Mutating an antibody Fv against CutA

The target was the cation tolerance protein CutA from Colwelliaceae: MFQLIMCTCPDISNAKLIAKHLIQEKLAACVNIIPNVISVYRWQDNIECDEEIQLIIKTQTDKFNDVASEIKRLHRYDTPEIIAMNIQQGDNSYLNWITESLK

The starting Fv, with its heavy and light chains each numbered sequentially: VH: QVQLQQSGPRLVRPSQTLSLTCAISGDSVNNDSDEWSWIRQSPSRGLEWLGRTDYDGTVYNYYAVSVKSRITVNPDTSRNQFTLQLNSVTPEDTALYYCARTAVPKDMRDFFDYWGQGTLVTVSS VL: QSALTQPASVSGSPGQSITISCTGTSSLVRYKFRVSWYQQHPDKAPKVLLYDVSKRPSGVSSRFSGSKSGNTASLTISGLQAEDQADYHCSSYDGGNNVVFGGGTKLTVL

The two are predicted to dock like this:
């Protein structure tokens, strides 16, 4: 089973740090770094509007706990966004590449 | 050996633009492992981070809220330097200005490891 | 106002240990409280002593140590020496992409 993990970061340096470590530890095959994301949320009774960086992490479902642990270690937020979506289907050659990248 | 050499005028009139340059030797401004910051120091405010540029072929700038509307930090790869422009200065912008490097290495060293020599800028009519 | 609060001054005698505190506000609770410490002698740029609360860069004396408890980080200088007389600054990220400094602490060696 294959999975996308979504995580937002406060800036590009934190995003790159997390992305590079996930690749180095073979916890992800690829990490997309998408800048210029506007996050709107409530914090301590205020509506906040921040610019953040979105990570999309391509991996296998059995890597979730290890990916989450590494994100928590490296992320500047105490409670970072770490949510997953199962990949319903994908091109077989690409999915095989994900499997081989994680070995 | 990384060295940061600052240059720019030491006297600026109110309402004008303060411009400083930081030349880099021993490293590259477009090194994607490093960030390039401007920090100032005054008796009333202490050390104050103003902003930084992360450059890896794309420019990512982050600015302190207090100066965000007036500041620009630009990398210049052809001269291997980065600049500070602070618009619409007042006497409260009088300070000792430093450029500095933050290394973002594999072991999470998030600190300013090299500093320029400092430039005292006076904003006065 | 700085989101990091330091005492304005501390003093100690040669050979003693002293501790300088750096306390974050509730606005810093959103992110991990990880502090760097800088020593600054008169007319010189700051020099890093500690990062990530307690880690020392190469070349920094083991007399400098750091710790934290909750939102308060501490720099401890053991075996105080005359050359330790300087200003000391803490810094941290502010819960986003900005860096903040404490107000600084002047250490006087008596």
């Amino acid at each position: 089973m294959f999975q996308l993990i979504m995580c937002t970061c406060p800036d590009i340096s934190n995003a790159k740090l997390i992305a590079k470590h996930l690749i180095q530890e073979k916890l992800a095959a690829c990490v997309n770094i998408i800048p210029n994301v506007i996050s709107v949320y409530r914090w301590q009774d205020n509506i906040e509007c921040d610019e953040e960086i979105q990570l999309i992490i391509k991996t296998q479902t059995d890597k979730f706990n290890d990916v989450a642990s590494e994100i928590k270690r490296l992320h500047r937020y105490d409670t970072p966004e770490i949510i997953a979506m199962n990949i319903q289907q994908g091109d077989n050659s690409y999915l095989n590449w994900i499997t081989e990248s994680l070995k | 050996q990384v060295q940061l050499q600052q240059s720019g005028p030491r006297l600026v009139r109110p309402s004008q633009t303060l411009s400083l340059t930081c030349a880099i030797s021993g490293d590259s401004v477009n090194n994607d492992s490093d960030e390039w910051s401007w920090i100032r120091q005054s008796p009333s405010r202490g050390l104050e981070w103003l902003g930084r540029t992360d450059y890896d072929g794309t420019v990512y700038n982050y600015y302190a809220v207090s100066v965000k509307s007036r500041i620009t930090v630009n990398p210049d790869t052809s001269r291997n330097q980065f600049t500070l422009q602070l618009n619409s200065v007042t006497p409260e912008d009088t300070a000792l200005y430093y450029c500095a490097r933050t290394a973002v290495p594999k072991d999470m060293r998030d600190f300013f490891d090299y500093w320029g020599q400092g430039t005292l800028v006076t904003v006065s009519s | 106002q700085s989101a990091l609060t330091q005492p304005a001054s501390v003093s100690g005698s040669p050979g003693q240990s002293i501790t300088i505190s750096c306390t974050g506000t509730s606005s810093l609770v959103r992110y991990k409280f990880r502090v760097s410490w800088y020593q600054q002698h008169p007319d010189k740029a700051p020099k890093v002593l500690l990062y990530d609360v307690s880690k020392r860069p190469s070349g920094v004396s083991s007399r400098f140590s750091g710790s934290k408890s909750g939102n308060t980080a501490s720099l401890t200088i053991s075996g105080l020496q005359a050359e330790d007389q300087a200003d000391y600054h803490c810094s941290s990220y502010d819960g986003g992409n900005n860096v903040v400094f404490g107000g600084g602490t002047k250490l006087t060696v008596l």

All structures and binding effects described here were predicted by computation, and none is an experimental finding.

The first candidate carried light K32D in CDR-L1. The lysine had hydrogen-bonded to the backbone of target K72, R73 and H75, rested against D78 and shared a main-chain hydrogen bond with R76. Relative to the starting design, the first incumbent, predicted binding deteriorated sharply. The aspartate variant could not be placed reliably. Backbone carbonyls at the end of a helix suit a positive amine, so a short, negative side chain probably lost those bonds and added repulsion.

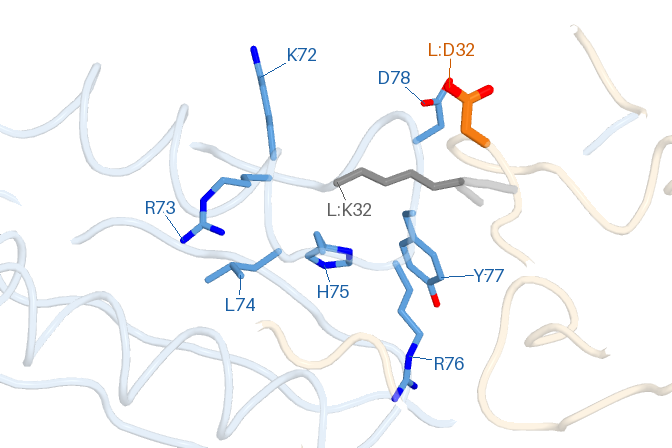
Light K32D laid onto the earlier design's pose, with the old side chain gray, the new one orange and target K72 through D78 blue. These views use one predicted model apiece and draw its polar contacts as dashes; the text follows the consensus of the predictions, so the two can differ.

The next candidate combined heavy R52I and K106Y. Heavy R52, in CDR-H2, had formed a salt bridge with target D11 while lying near the like charge of target R76, and the backbone of heavy K106, in CDR-H3, had bonded to target H21. The predicted outcome for engagement of the target was a loss. No dependable model of the complex emerged. Removal of the salt bridge was a plausible cause, although the two mutations could not be separated here.

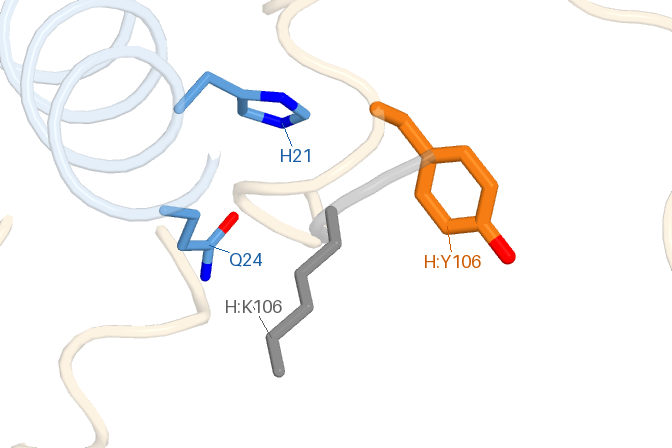
Heavy K106Y laid onto the earlier design's pose, beside target H21 and Q24.

Heavy R52F then changed only the arginine that paired with target D11. In the predictions, it appeared to compromise binding. The placement of the phenylalanine remained uncertain. Neither it nor isoleucine could pair with a carboxylate, which suggested that the salt bridge outweighed any repulsion from target R76.

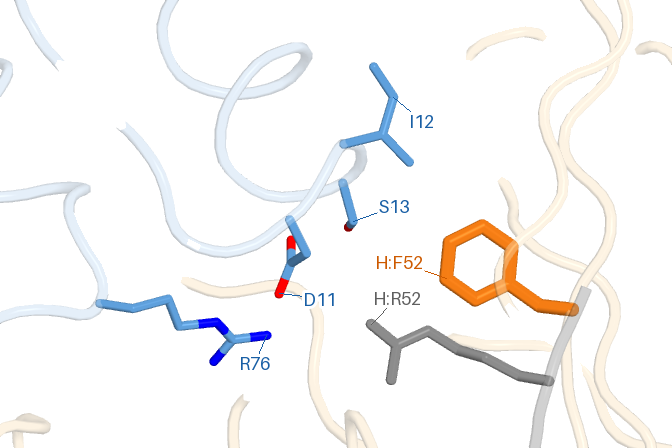
Heavy R52F with target D11, I12, S13 and R76.

Light R30L and K32E came together. Light R30 had formed salt bridges with target D50 and E52, packed against Y41, W43 and Y77, and hydrogen-bonded to Y41 and the D78 backbone, while light K32 had held the backbone around target H75. Computed affinity decreased steeply against the incumbent. The new contacts could not be assigned with confidence. A second acid at light position 32 might have been enough to explain the result, so the cost of losing the arginine stayed unknown.

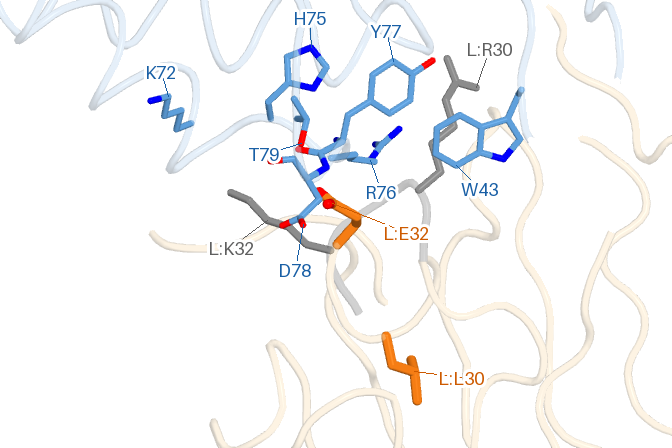
Light K32E and R30L laid onto the earlier design's pose, with target W43, K72 and H75 through T79.

Heavy D110Y replaced a CDR-H3 aspartate that had formed a salt bridge with target R76. In this variant, predicted recognition of the target was about equal to that of the incumbent, which stayed in place. The tyrosine only grazed target R76. Either the bridge contributed little in this design or the ring compensated in a way the contacts did not reveal.

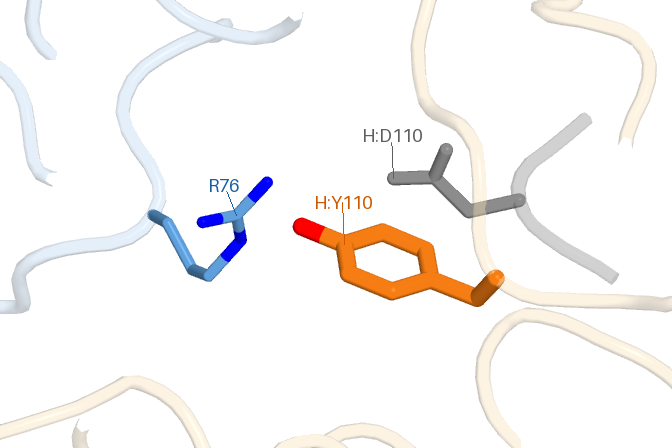
Heavy D110Y beside target R76.

Light K32W was paired with light G95M, changing the backbone-binding lysine and a CDR-L3 glycine that had brushed target Y77. Relative to the incumbent, modelled binding deteriorated severely. No trustworthy arrangement of the complex was found. The methionine may have contributed, but every candidate lacking light K32 had fared very badly, and a bulky indole was unlikely to reproduce the bonds of the amine.

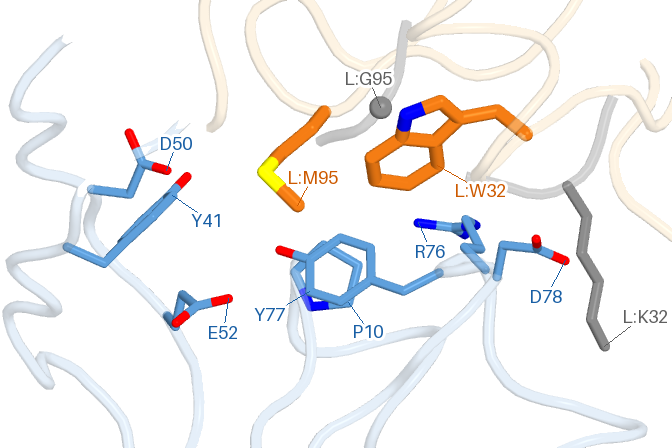
Light K32W and G95M laid onto the earlier design's pose, with target P10, Y41, D50, E52 and R76 through D78.

Heavy D56F exchanged a CDR-H2 aspartate whose partner had been target K16, in a salt bridge. The predicted outcome for engagement was a large improvement, and this candidate became the incumbent. The ring lay against target I12, K16, K20 and I33, and the backbone of heavy D32 gained a hydrogen bond to target K16. Isoleucines and the hydrocarbon stems of lysines can form a nonpolar patch, and covering it was apparently worth more than pairing with a charged tip.

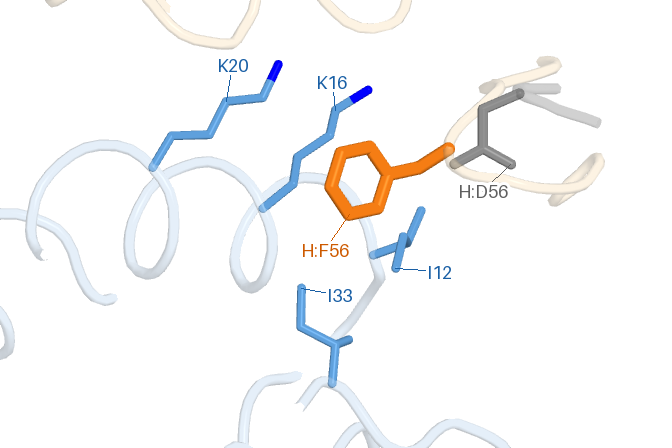
Heavy D56F with target I12, K16, K20 and I33.

On that background, light G96Q altered a CDR-L3 glycine whose backbone had bonded to target R76. According to the computation, the mutation appeared neutral, and it was not kept. The glutamine found no lasting partner. Gains elsewhere, including a salt bridge from heavy D110 to target R76, may have balanced losses such as the contact between light N97 and target D11.

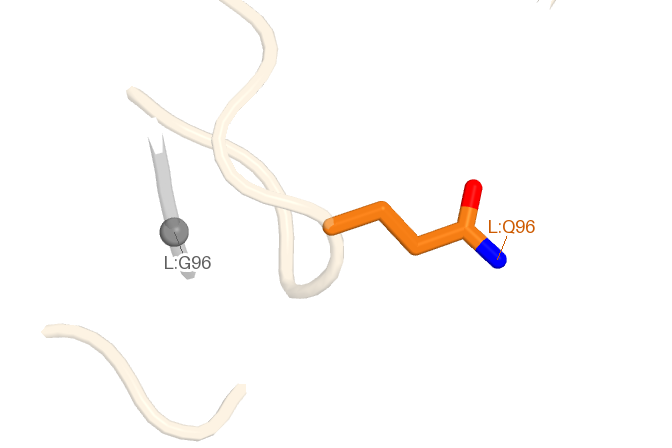
Light G96Q with the old binder laid onto the new pose and no target residue near enough to draw.

Heavy P105F and light G96S replaced residues whose backbones had bonded to target H21 and R76, respectively. Predicted affinity was roughly maintained, and the incumbent stood. The phenylalanine kept its backbone bond and leaned on target K20 and Q24, while the serine made no stable contact. Heavy F56 lost touch with target K20, so the candidate may simply have traded some contacts for others.

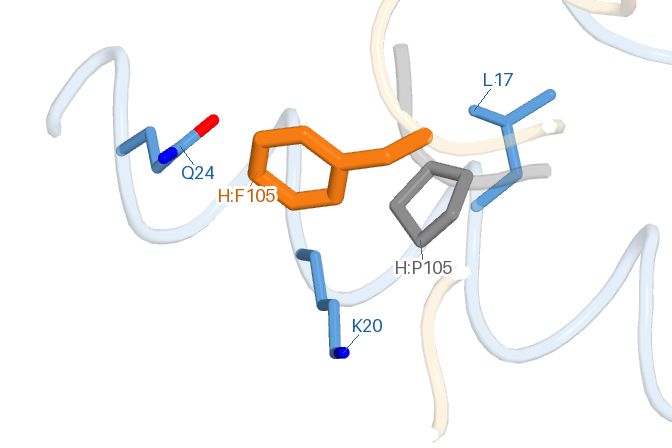
Heavy P105F with target L17, K20 and Q24.

Light Y93W enlarged a CDR-L3 ring that had rested on target R76. Modelled recognition in this variant was about level with the incumbent's, so the tyrosine was retained. Tryptophan lay against the same arginine, suggesting that either aromatic face could serve.

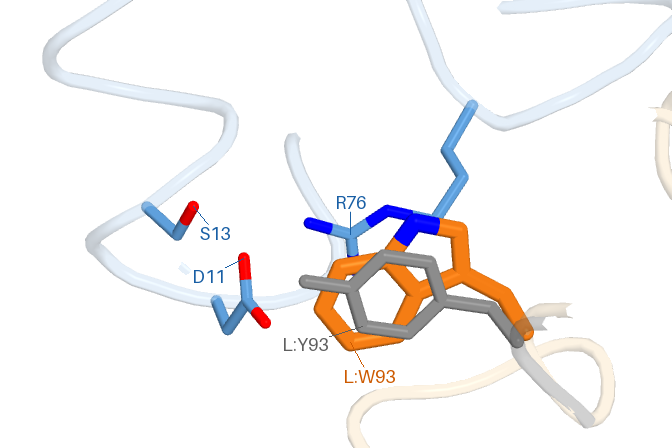
Light Y93W with target D11, S13 and R76.

Heavy S33D and P105T followed. The serine, in CDR-H1, had scarcely reached target K20, and the proline's backbone had bonded to target H21. Relative to the incumbent, predicted binding improved, and both mutations were carried forward with heavy D56F. The aspartate formed a salt bridge with target K20, while the threonine kept the backbone bond and packed against target K16 and K20. An added acid plausibly suited the lysines on this helix, but neither mutation was tested alone, so neither could take the credit.

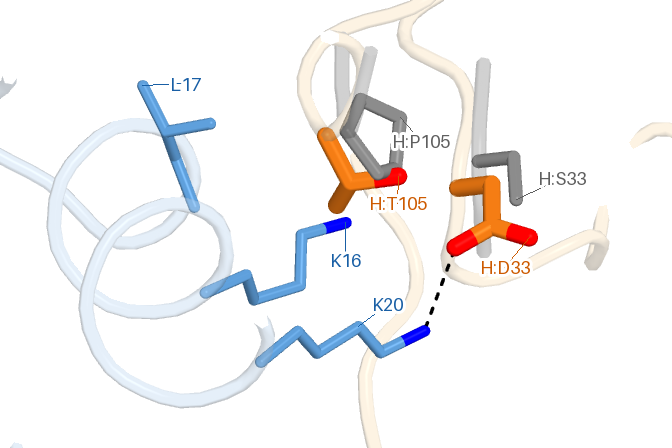
Heavy P105T and S33D with target K16, L17 and K20.

Light G96S was then tried by itself, at a glycine now only marginally in contact with target R76. The computed outcome for engagement was a loss. The serine again had no steady partner, and heavy V104 and T105 lost their packing with target S13 and K16, respectively, although other contacts appeared. Since glutamine, and serine within a pair of mutations, had been tolerated on the previous incumbent, the effect may have depended on context. The contacts gave no clear explanation.

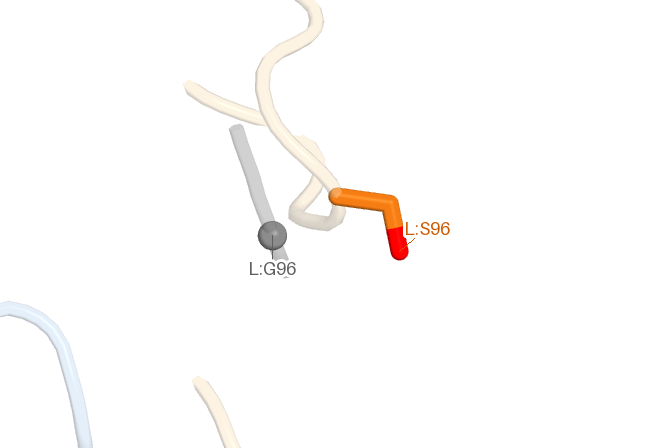
Light G96S, with no target residue close enough to be shown.

Heavy Y60M replaced a CDR-H2 tyrosine that had lain against target I12 and P35. In the predictions, it appeared to compromise binding severely. Methionine reached the same residues, so a change of partners at this position did not account for the drop. A flat, rigid ring may have fitted that surface, or supported its own loop, better than a flexible chain.

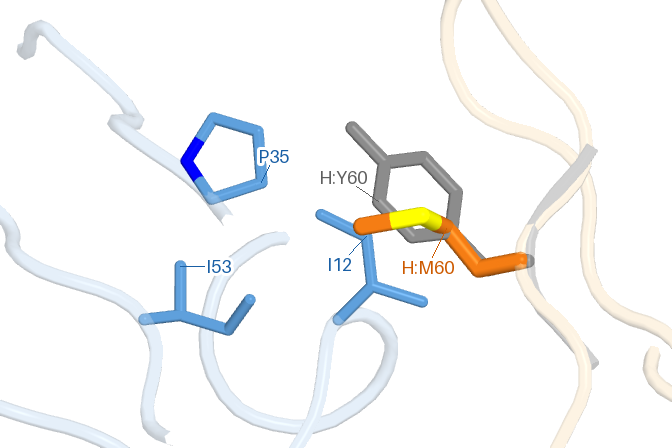
Heavy Y60M with target I12, P35 and I53.

Heavy K106P changed a lysine that by now only skimmed target L17. With the incumbent as reference, predicted affinity increased, and this candidate took its place. The proline packed against target L17 and H21. Nearby contacts shifted, with heavy F56 regaining target K20 and heavy D32 losing its salt bridge to that residue. A compact nonpolar ring probably suited this face of the helix, and it may also have stiffened CDR-H3. The earlier tyrosine here was no clean comparison, having come with heavy R52I.

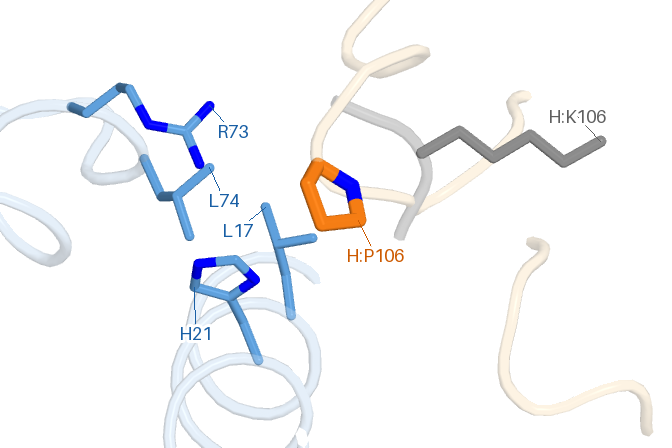
Heavy K106P with the old binder laid onto the new pose, near target L17, H21, R73 and L74.

Heavy D110Q removed the charge from the aspartate paired with target R76. In this variant, predicted recognition was far poorer than in the incumbent. The glutamine made only glancing contact with target L17 and R76, and heavy D34 and D54 lost their bonds to target K16. The missing salt bridge was not a sufficient explanation, because tyrosine had given it up at no evident cost in the starting design. The altered CDR-H3 may have come to rely on it, or tyrosine may have offered something glutamine lacked.

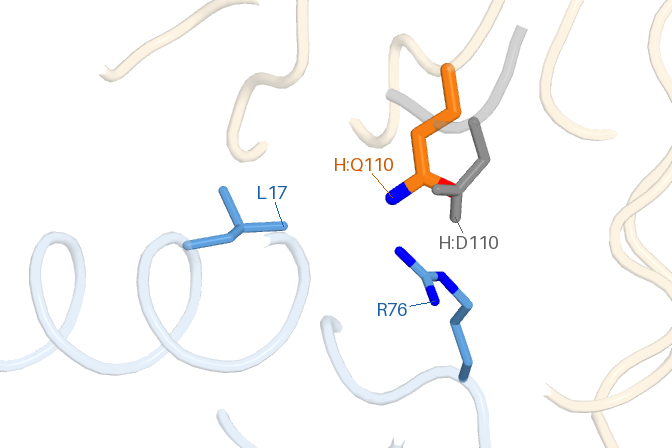
Heavy D110Q with target L17 and R76.

Heavy Y55D replaced a CDR-H2 tyrosine that had made only faint contact with target K16. Relative to the incumbent, computed binding deteriorated greatly. The aspartate's contact was just as faint, and the interface offered no explanation. Possibly the ring supported the loop, or another acid beside heavy D54 was unfavorable.

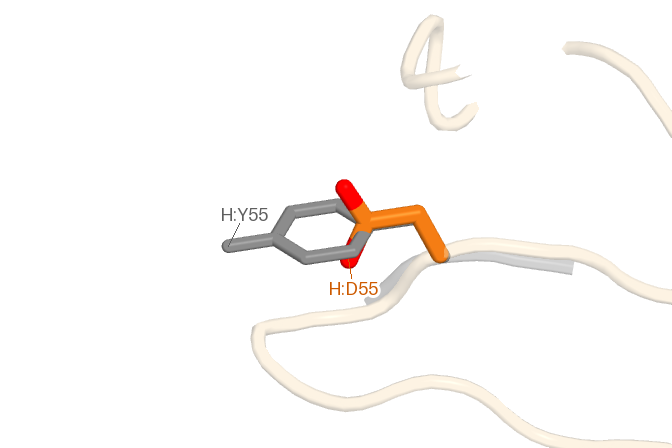
Heavy Y55D, with no target residue within drawing distance.

Heavy R52G and F56N together changed the arginine paired with target D11 and the ring covering target I12, K16, K20 and I33. The predicted outcome for engagement was a large loss. Glycine held no consistent contact, asparagine hardly reached target K16, and heavy D54 no longer packed against target I12. Earlier results at both positions suggested that each mutation contributed, in unknown proportion.

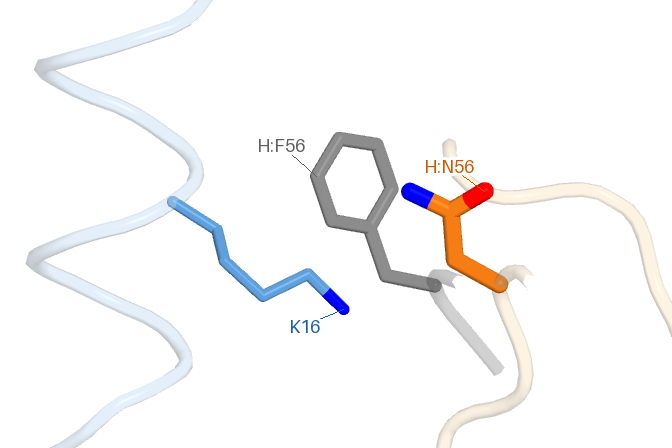
Heavy F56N with the old binder laid onto the new pose, beside target K16.

Heavy T105K and light V29S altered residues that, in the incumbent, only brushed target L17 and W43, respectively. According to the computation, the pair appeared neutral, and it was not adopted. Both new side chains remained at the fringe of the same target residues, which was probably why their chemistry mattered little.

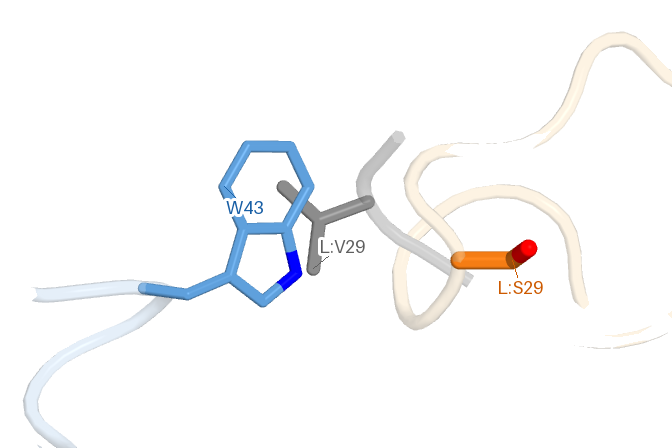
Light V29S beside target W43.

The best design overall carried heavy S33D, D56F, P105T and K106P, with the light chain unchanged. Its interface was modelled with confidence, and it was predicted to bind far better than the start.

Its sequence: VH: QVQLQQSGPRLVRPSQTLSLTCAISGDSVNNDDDEWSWIRQSPSRGLEWLGRTDYFGTVYNYYAVSVKSRITVNPDTSRNQFTLQLNSVTPEDTALYYCARTAVTPDMRDFFDYWGQGTLVTVSS VL: QSALTQPASVSGSPGQSITISCTGTSSLVRYKFRVSWYQQHPDKAPKVLLYDVSKRPSGVSSRFSGSKSGNTASLTISGLQAEDQADYHCSSYDGGNNVVFGGGTKLTVL

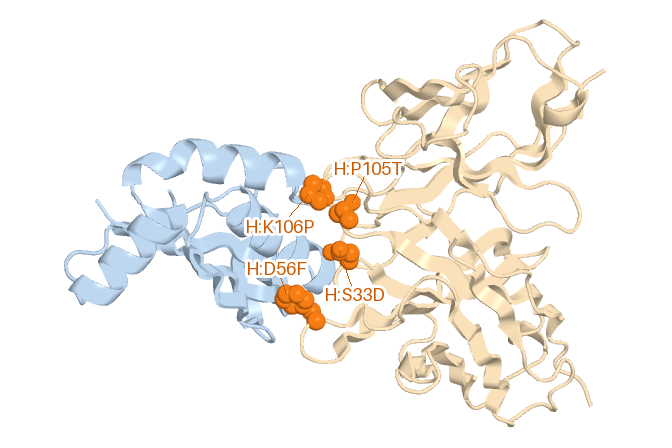
The whole final complex, with the target pale blue, the binder pale orange and the side chains that differ from the start as orange spheres.

Along the target helix from I12 to H21, the predictions favored nonpolar packing bordered by acids. The clearest gains came from an aromatic ring at heavy position 56, over target I12, I33, K16 and K20, and a proline at heavy position 106, against target L17 and H21. Heavy D33, facing target K20, was favored jointly with heavy T105. Heavy D54 and Y62 also packed against target I12, but were never varied.

Around the target's loops, the predictions favored keeping the charged residues: light K32 for the backbone from target K72 to R76, heavy R52 for target D11 and, in the final background, heavy D110 for target R76. Light R30 matched target D50 and E52, although its contribution was never isolated. Either tyrosine or tryptophan served at light position 93, and heavy position 105 appeared permissive in the combinations tried.

The predictions disfavored acidic or bulky replacements for light K32, uncharged replacements for heavy R52, glutamine for heavy D110, methionine for heavy Y60, aspartate for heavy Y55 and, in one background, serine for light G96. Heavy Y55 in particular was worth keeping in these models despite hardly meeting the target, so sparse contact alone did not mark a position as free to change.